Student: The target is a TonB protein, or possibly one domain of it, from the Gram-negative bacterium Roseomonas: MRIQGANPGADWMAAFRAWLDRNGYYPQMAAMAGEDGTATVRFTVLKNGRVQDLRLVSRSGSKWLDMGAQAMLRDKTLPPFPEGTRADSTEITLTIDYILIRR

The starting binder is a nanobody: QVQLVESGGGLVQAGGSLRLSCAASGRTSSDIAMGWFRQAPGKERESVAAIDWLGGNIHYADSVKGRFTISRDNSKNTVYLQMNSLKPEDTAVYYCAAFDLEPGDGLRAVIYWGQGTQVTVSS

Modelled complex:
Amino acid sequence: MRIQGANPGADWMAAFRAWLDRNGYYPQMAAMAGEDGTATVRFTVLKNGRVQDLRLVSRSGSKWLDMGAQAMLRDKTLPPFPEGTRADSTEITLTIDYILIRR
Amino acid sequence: QVQLVESGGGLVQAGGSLRLSCAASGRTSSDIAMGWFRQAPGKERESVAAIDWLGGNIHYADSVKGRFTISRDNSKNTVYLQMNSLKPEDTAVYYCAAFDLEPGDGLRAVIYWGQGTQVTVSS
């Protein structure tokens, strides 16, 4: 995963990355169809962790991966900004590489 | 590791039918999505059909919709592929597949393969 955007504080980016590690998933229908690829989503995070204006910016080639990238974030509460943070919101661009391992 | 054993391949005339079976055993052989991929000579392996553990989600490749039916019997840890109205273009090695979505990195999935069974459709 690549995360781009203004960082409201070093502690927040680490918390968000930890949140992604816990909440990221490979969409089952994509795996079943043998589909992989890279999806890019963009959204605004409010100080309280709410997500607004979520949209797909770059398609992966799989509708299941594209839907899953958005569903991972839709209606979720991300880590709130650290106490004392001056920004009220930040815009995040998240690039997700979905990797299918054939054993 | 999951062990996968395919059976049911063979030679059949165009318009005919075959039924493939794949028995799964080993760790996490229950509660796992399973399916079929195929590989024709000189081509990449492609998804054919897959079914989740409870049967609620099913995938078919566009080229086989309406002709192939996937099902499973969880009491036997076995998936079946009923292939009707077979065409010469269906000639391939058919691989049973099992899908592991818990590799510890949530953005990865692992496919385990059987050894494959040959399906040959003659004109």
């Amino acid at each position: 995963m690549r995360i781009q955007g203004a960082n409201p504080g070093a502690d927040w980016m680490a918390a968000f990355r930890a949140w992604l590690d816990r909440n990221g998933y490979y969409p089952q229908m994509a795996a079943m169809a043998g589909e992989d690829g890279t999806a890019t989503v963009r959204f605004t995070v409010l100080k309280n962790g709410r997500v607004q204006d979520l949209r797909l910016v770059s398609r992966s080639g799989s509708k299941w991966l594209d839907m899953g990238a958005q569903a991972m974030l839709r209606d979720k509460t991300l880590p709130p900004f650290p106490e004392g943070t001056r920004a009220d919101s930040t815009e995040i661009t998240l690039t997700i590489d979905y990797i299918l391992i054939r054993r | 590791q999951v062990q996968l054993v395919e059976s049911g391949g063979g030679l059949v005339q165009a318009g005919g039918s075959l039924r493939l079976s794949c028995a799964a055993s080993g760790r996490t052989s229950s509660d796992i999505a399973m399916g079929w991929f195929r590989q024709a000579p000189g081509k990449e392996r492609e998804s054919v059909a897959a079914i989740d553990w409870l049967g609620g989600n099913i995938h078919y490749a566009d080229s086989v919709k309406g002709r192939f039916t996937i099902s499973r019997d969880n009491s036997k840890n076995t998936v079946y592929l009923q292939m009707n109205s077979l065409k010469p273009e269906d000639t391939a090695v058919y691989y049973c597949a099992a899908f592991d979505l818990e590799p510890g990195d949530g953005l990865r999935a692992v496919i385990y393969w059987g050894q494959g069974t040959q399906v040959t459709v003659s004109s």

How does it sit?

Tutor: Its CDR3 runs along a target strand, with binder L107, A109 and I111 making backbone hydrogen bonds to target I99, I101 and R103. Binder G106 bonds to the backbone of target Y25 and Y26. Nearby, binder A33, A50 and F99 gather around M32 on a target helix, and framework S47 bonds to that methionine's backbone. Numbering is sequential along each chain, not an antibody scheme. All structures and binding changes here are predictions, not measurements.

Student: What does L101V/R108P/I111L do?

Tutor: It is expected to reduce affinity sharply. Binder V101 no longer reaches target Q28, P108 shifts from target I99 to I101, and L111 loses its hold on target L100 and its backbone bonds to the strand. Proline lacks an amide hydrogen and fits strands poorly, so it may upset the pairing, though three mutations share the result.

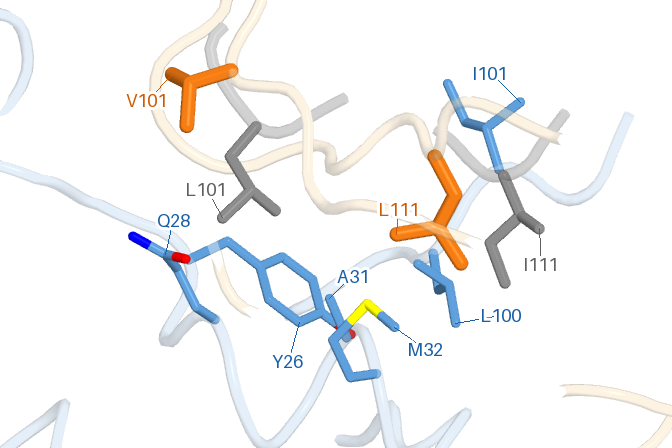
Binder I111L and L101V near target Q28, L100 and I101, with old side chains gray, new ones orange and target residues blue. Dashes in these pictures mark polar contacts in a single prediction; the text follows the consensus of the predictions, so the two can differ.

Student: And I51L/N57K in CDR2?

Tutor: A large drop in affinity is predicted. Binder position 51 only grazes target M32 either way, while K57 gives up the asparagine's contact with target M29. Lysine may suit this methionine-rich surface poorly. A new salt bridge from binder E102 to target R103 evidently does not compensate.

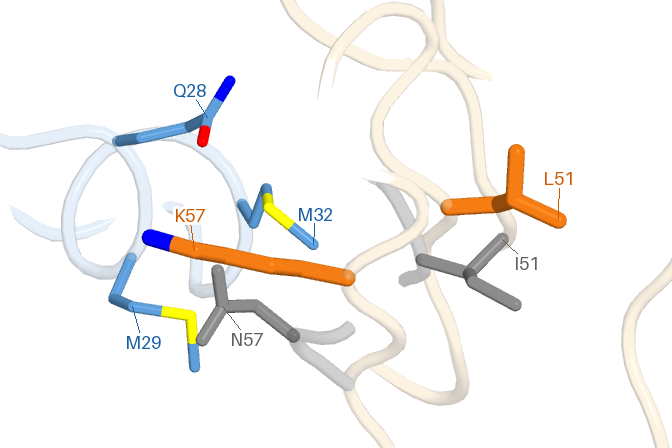
Binder N57K and I51L beside target Q28, M29 and M32.

Student: What about I51L/D52N/I111L?

Tutor: This too should reduce affinity greatly. Binder L51 stays marginal, N52 settles against target Q28, and L111 keeps its strand bonds while adding target A31. Elsewhere, binder L101 loses target Q28, G106 its bond to target Y25, and W113 its contact with target R102. The local gains leave so large a drop poorly explained.

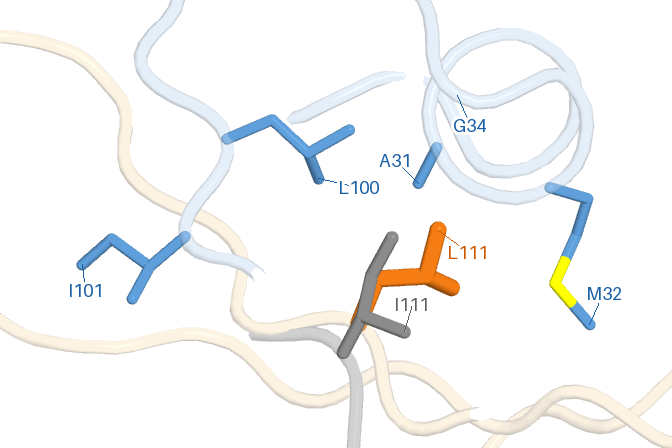
Binder I111L among target A31, M32 and L100.

Student: How does V110S/I111R fare?

Tutor: Predicted affinity falls steeply, and the complex cannot be modelled reliably. In the current lead, binder V110 lies against target I101 and R103, and I111 against target L100. Both are beta-branched, a shape that favors strands, so replacing them with polar residues plausibly weakens the pairing.

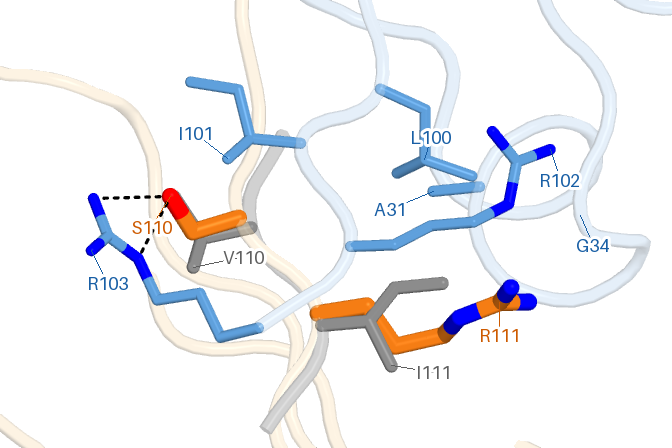
Binder I111R and V110S along target L100, I101, R102 and R103.

Student: What happens with F99Y/G106M?

Tutor: The mutant is expected to reduce affinity. Binder Y99 bonds to the backbone of target Y26 and touches Q28, but leaves M32. Binder M106 reaches target M1, G24, M72 and I96, yet loses glycine's backbone bonds to Y25 and Y26. The new contacts may be worth less than those they replace.

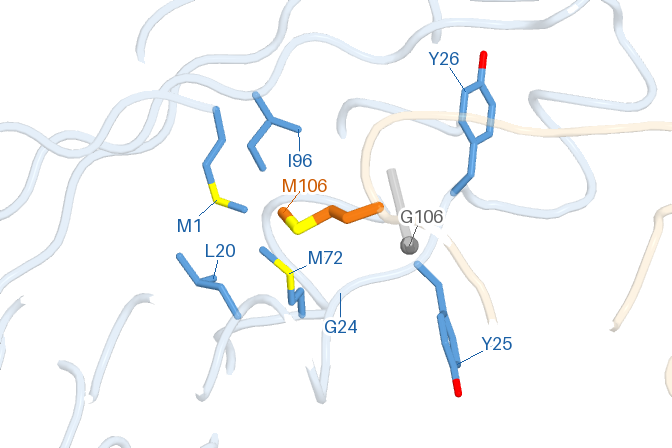
Binder G106M near target M1, G24, M72 and I96.

Student: And F99L/G106T/A109F?

Tutor: The prediction is a severe loss of affinity, with no trustworthy binding arrangement. Binder F99 normally covers target A31 and M32, G106 meets the target loop, and A109 tucks against target Y26. Phenylalanine may be too bulky at 109, but that is a guess.

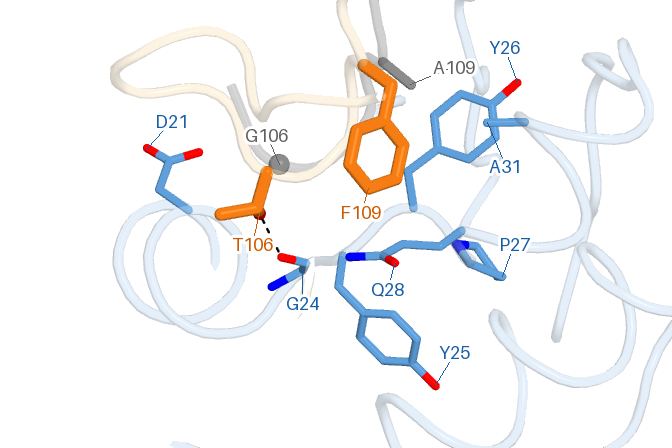
Binder A109F and G106T near target G24, Y25, Y26 and A31.

Student: What about I58E/H59F/L101P?

Tutor: Again, affinity is expected to fall heavily, and the placement is too uncertain to read. In the current lead, binder I58 brushes target M29, H59 meets target A33, and L101 meets target Q28. A new charge, a less polar ring or a constrained CDR3 could each contribute.

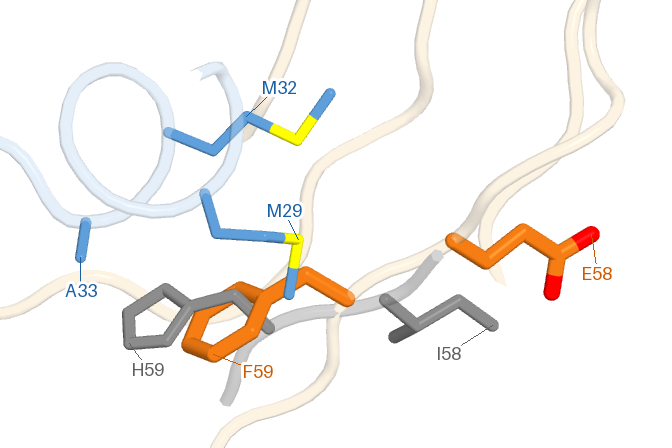
Binder H59F and I58E beside target M29, M32 and A33.

Student: What does G106R/A109V do?

Tutor: It is expected to enhance affinity, and becomes the current lead. Binder V109 keeps alanine's strand bonds and target Y26 contact, and also reaches target A31 and L100. A small branched side chain seems to fill the space between helix and strand. Binder R106 rests against target G24, keeping the bond to Y26 but not Y25. Either mutation could supply the gain.

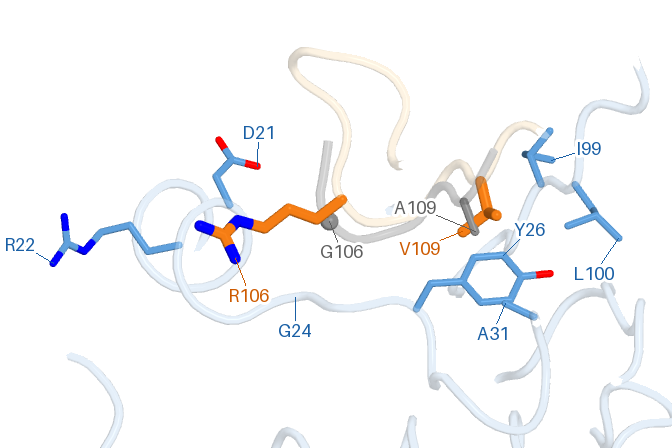
Binder A109V and G106R near target G24, Y26, A31 and L100.

Student: Building on that, A33L/V110S?

Tutor: Affinity should fall relative to the current lead. Binder L33 adds target Q28 to its M32 contact, but binder I32 loses Q28 and V109 loses target A31. Binder S110 hydrogen-bonds to target R103 while letting go of I101, perhaps a poor exchange for valine's nonpolar contact.

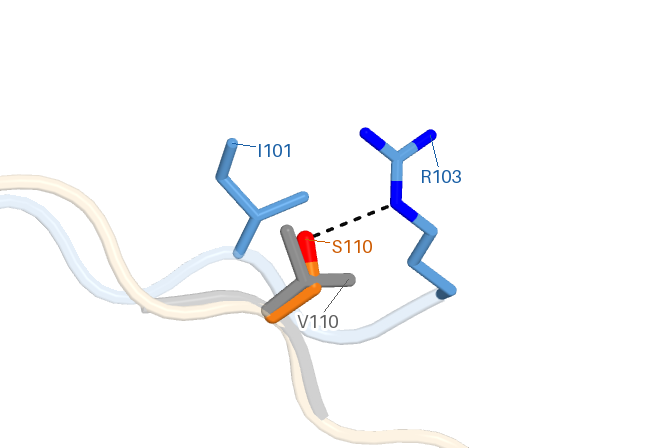
Binder V110S beside target I101 and R103.

Student: And N57G/H59W?

Tutor: That pair is predicted to reduce affinity substantially. Binder position 57 has only faint contacts before and after. Binder W59 keeps target A33 but trades M32 for M29, and binder S47 loses its bond to target M32. The larger ring may disturb how the framework seats against the helix.

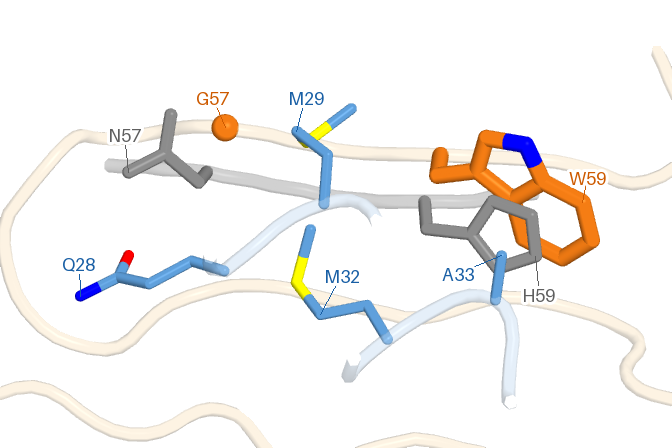
Binder H59W and N57G near target Q28, M29, M32 and A33.

Student: How about D52E/R106P?

Tutor: Enhanced affinity is expected, so both carry forward into the current lead. Binder E52, one carbon longer than aspartate, makes firm contact with target M32. Binder P106 retains the target G24 contact and Y26 backbone bond, and may stiffen the loop in a useful shape. Binder Y112 also gains a hydrogen bond to target R103. The mutations' shares cannot be separated.

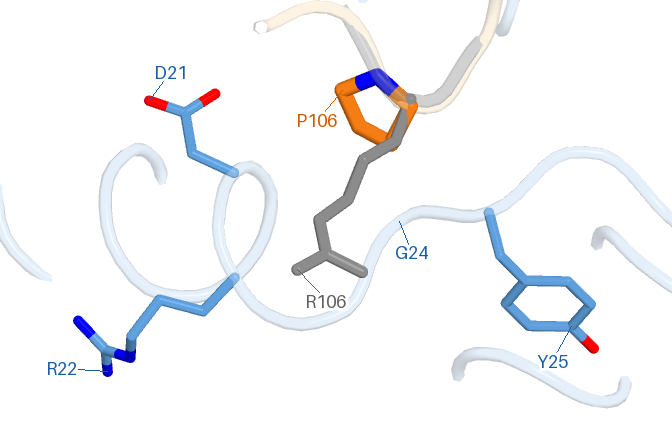
Binder R106P near target D21, G24 and Y25.

Student: What comes of L107F/I111R?

Tutor: A large reduction in affinity is predicted. Binder F107 keeps target I96 and Y98, swapping M1 for G24 and M72. Binder R111 keeps isoleucine's contacts but puts a positive charge close to target R102, so repulsion is a plausible cost. Binder H59 also slips off target M32 and A33.

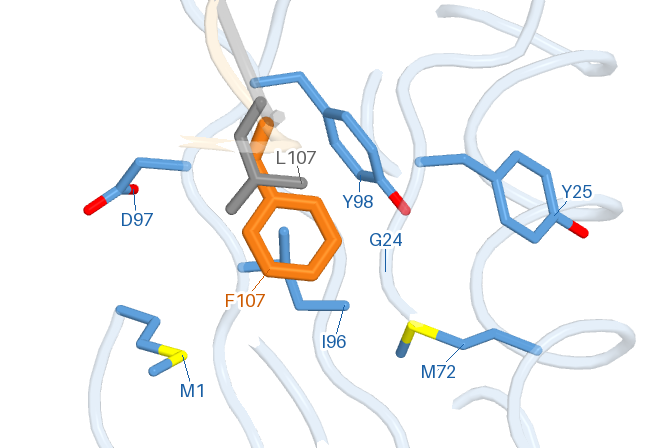
Binder L107F among target M1, G24, M72, I96 and Y98.

Student: And L107F/V110S/I111R?

Tutor: It is likewise expected to reduce affinity greatly. Binder F107 sits similarly, adding target Y25, but S110 only skims target I101. Binder R111, still near the charge of target R102, loses its backbone bond to R103. With binder S47 also leaving the helix, both parts of the interface appear to loosen.

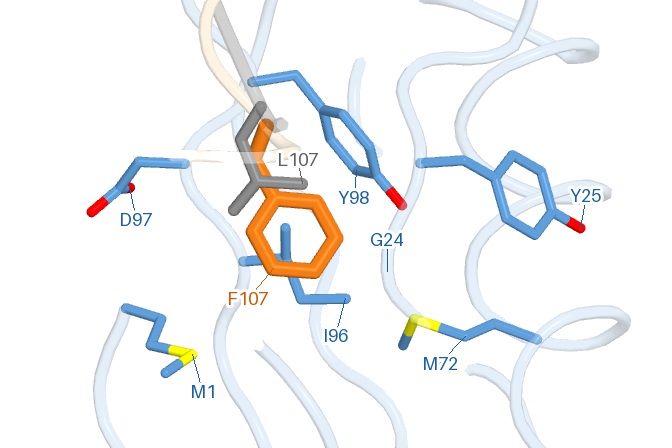
Binder L107F near target G24, Y25, M72, I96 and Y98.

Student: What about A33L/I111R?

Tutor: Modelled affinity drops, though less steeply. Binder L33 again adds target Q28 as I32 loses it. Binder R111 holds the strand but faces the like charge of target R102. Binder F37 loses target G34 and S47 its bond to target M32, suggesting a shifted framework.

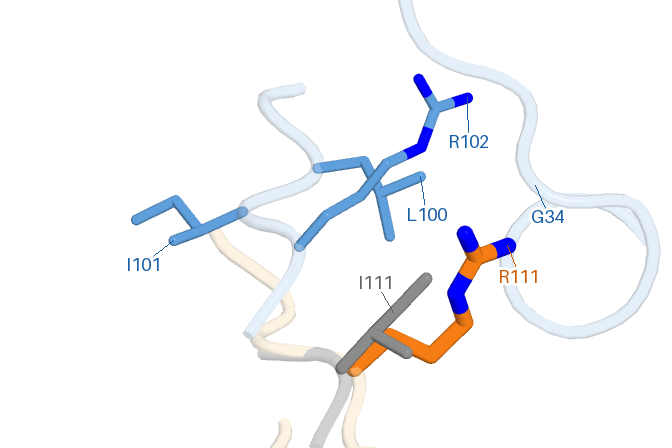
Binder I111R near target G34, L100 and R102.

Student: And V110T/I111R?

Tutor: This should reduce affinity by a wide margin. Binder T110, shaped much like valine, preserves the contacts with target I101 and R103. Binder R111 again neighbors target R102, and F37 and S47 lose their usual contacts. The arginine is the likelier cause.

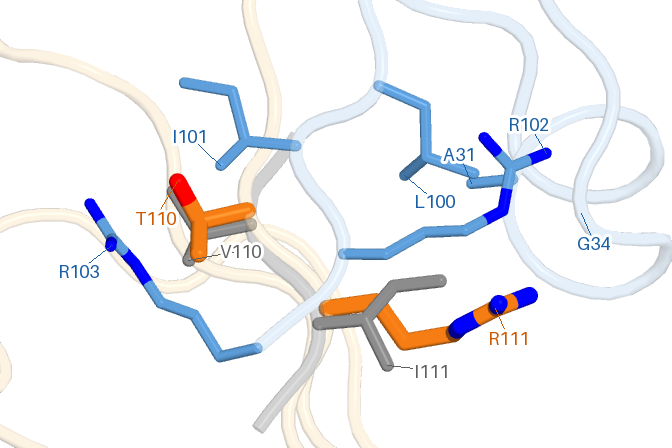
Binder I111R and V110T beside target L100, I101, R102 and R103.

Student: What does P106A/I111R give?

Tutor: A heavy loss of predicted affinity. Binder A106 keeps the bond to target Y26 but lacks proline's contact with G24. Binder R111 brings the same close positive charges, and the same framework contacts disappear. I111R never appears alone, but it does badly with every partner.

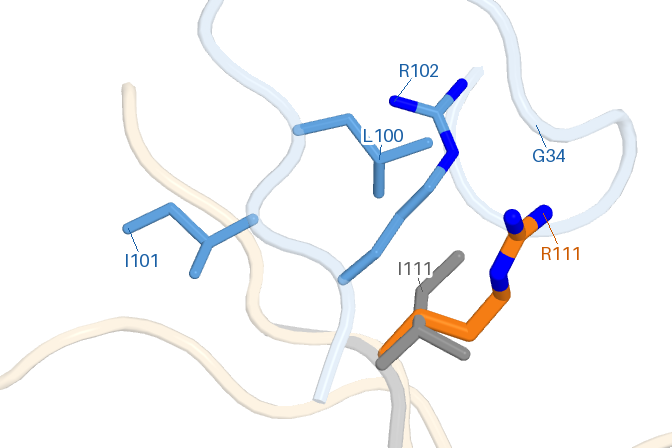
Binder I111R beside target L100, I101 and R102.

Student: How does P106I/Y112F compare?

Tutor: It is expected to reduce affinity sharply. Binder I106 keeps proline's contacts with target G24 and Y26. Binder F112 still lies against target R103 but, lacking a hydroxyl, loses the hydrogen bond. That hardly explains so much, and losing proline's backbone constraint may matter.

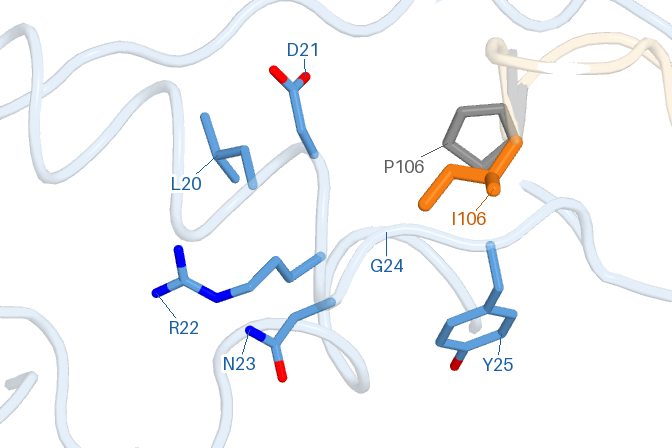
Binder P106I near target D21, G24 and Y25.

Student: And L107R/Y112R?

Tutor: Predicted affinity is essentially unchanged, and the current lead stays. Binder R107 keeps leucine's contacts with target M1, I96 and Y98 and adds a salt bridge to D21. Binder R112 replaces tyrosine's contact and hydrogen bond with a like charge near target R103. A gain and a penalty may cancel.

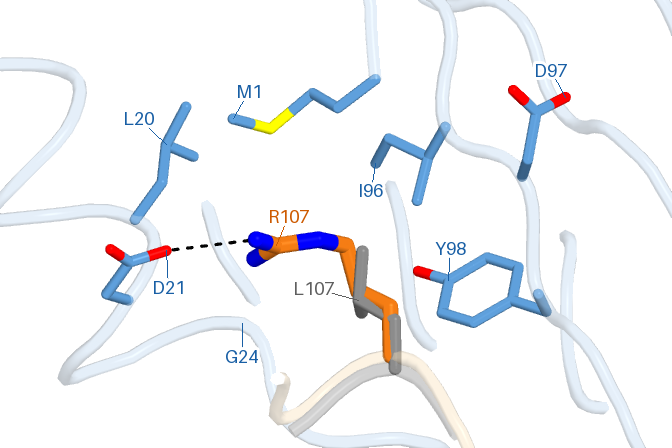
Binder L107R near target M1, D21, I96 and Y98.

Student: What about I32F/L107F/V110T?

Tutor: This mutant is expected to enhance affinity and becomes the current lead. Binder F32 keeps the target Q28 contact, and T110 keeps target I101 and R103. Binder F107 leaves target M1 and spreads across G24, Y25, M72, I96 and Y98, a largely nonpolar patch suited to a ring. Binder Y112's hydrogen bond is lost, so it seems dispensable. No mutation is isolated, but L107F and V110T previously came with I111R, which strengthens the suspicion against that arginine.

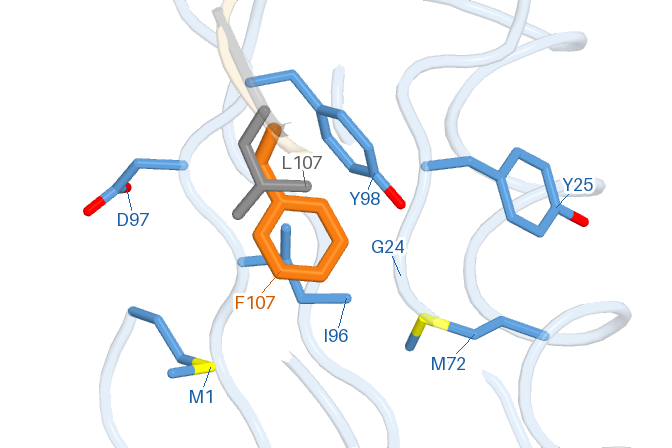
Binder L107F among target G24, Y25, M72, I96 and Y98.

Student: Which design is best overall?

Tutor: That last one, I32F/D52E/G106P/L107F/A109V/V110T relative to the start. Its interface is confidently modelled, and its predicted affinity is far higher than the starting design's.

Its sequence is: QVQLVESGGGLVQAGGSLRLSCAASGRTSSDFAMGWFRQAPGKERESVAAIEWLGGNIHYADSVKGRFTISRDNSKNTVYLQMNSLKPEDTAVYYCAAFDLEPGDPFRVTIYWGQGTQVTVSS

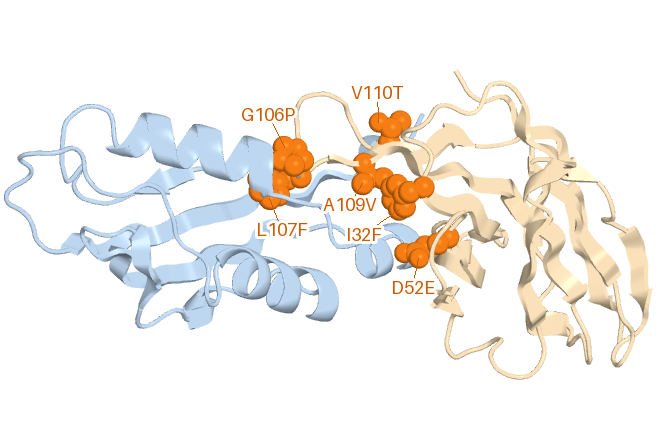
The final complex, with the target pale blue, the binder pale orange and side chains differing from the start as orange spheres.

Student: So what does this target want from a binder?

Tutor: The predictions favor a CDR3 that pairs its backbone with target I99, I101 and R103. On the binder, they favor proline at 106 against the target loop, phenylalanine at 107 over the patch around target M72, I96 and Y98, and valine at 109 between target Y26, A31 and L100. Position 110 suits beta-branched valine or threonine, and 111 suits isoleucine. Around target M32, they favor keeping binder A33, S47, H59 and F99, with glutamate at 52.

They disfavor arginine at binder 111, beside target R102. Every mutant with leucine at 111, serine at 110 or leucine at 33 also does worse, and extra bulk at 59 or 109 looks risky. Since mutations always come in groups, these preferences are inferences. Overall, the predictions favor better nonpolar fit that preserves both the strand pairing and the framework's seat on the helix.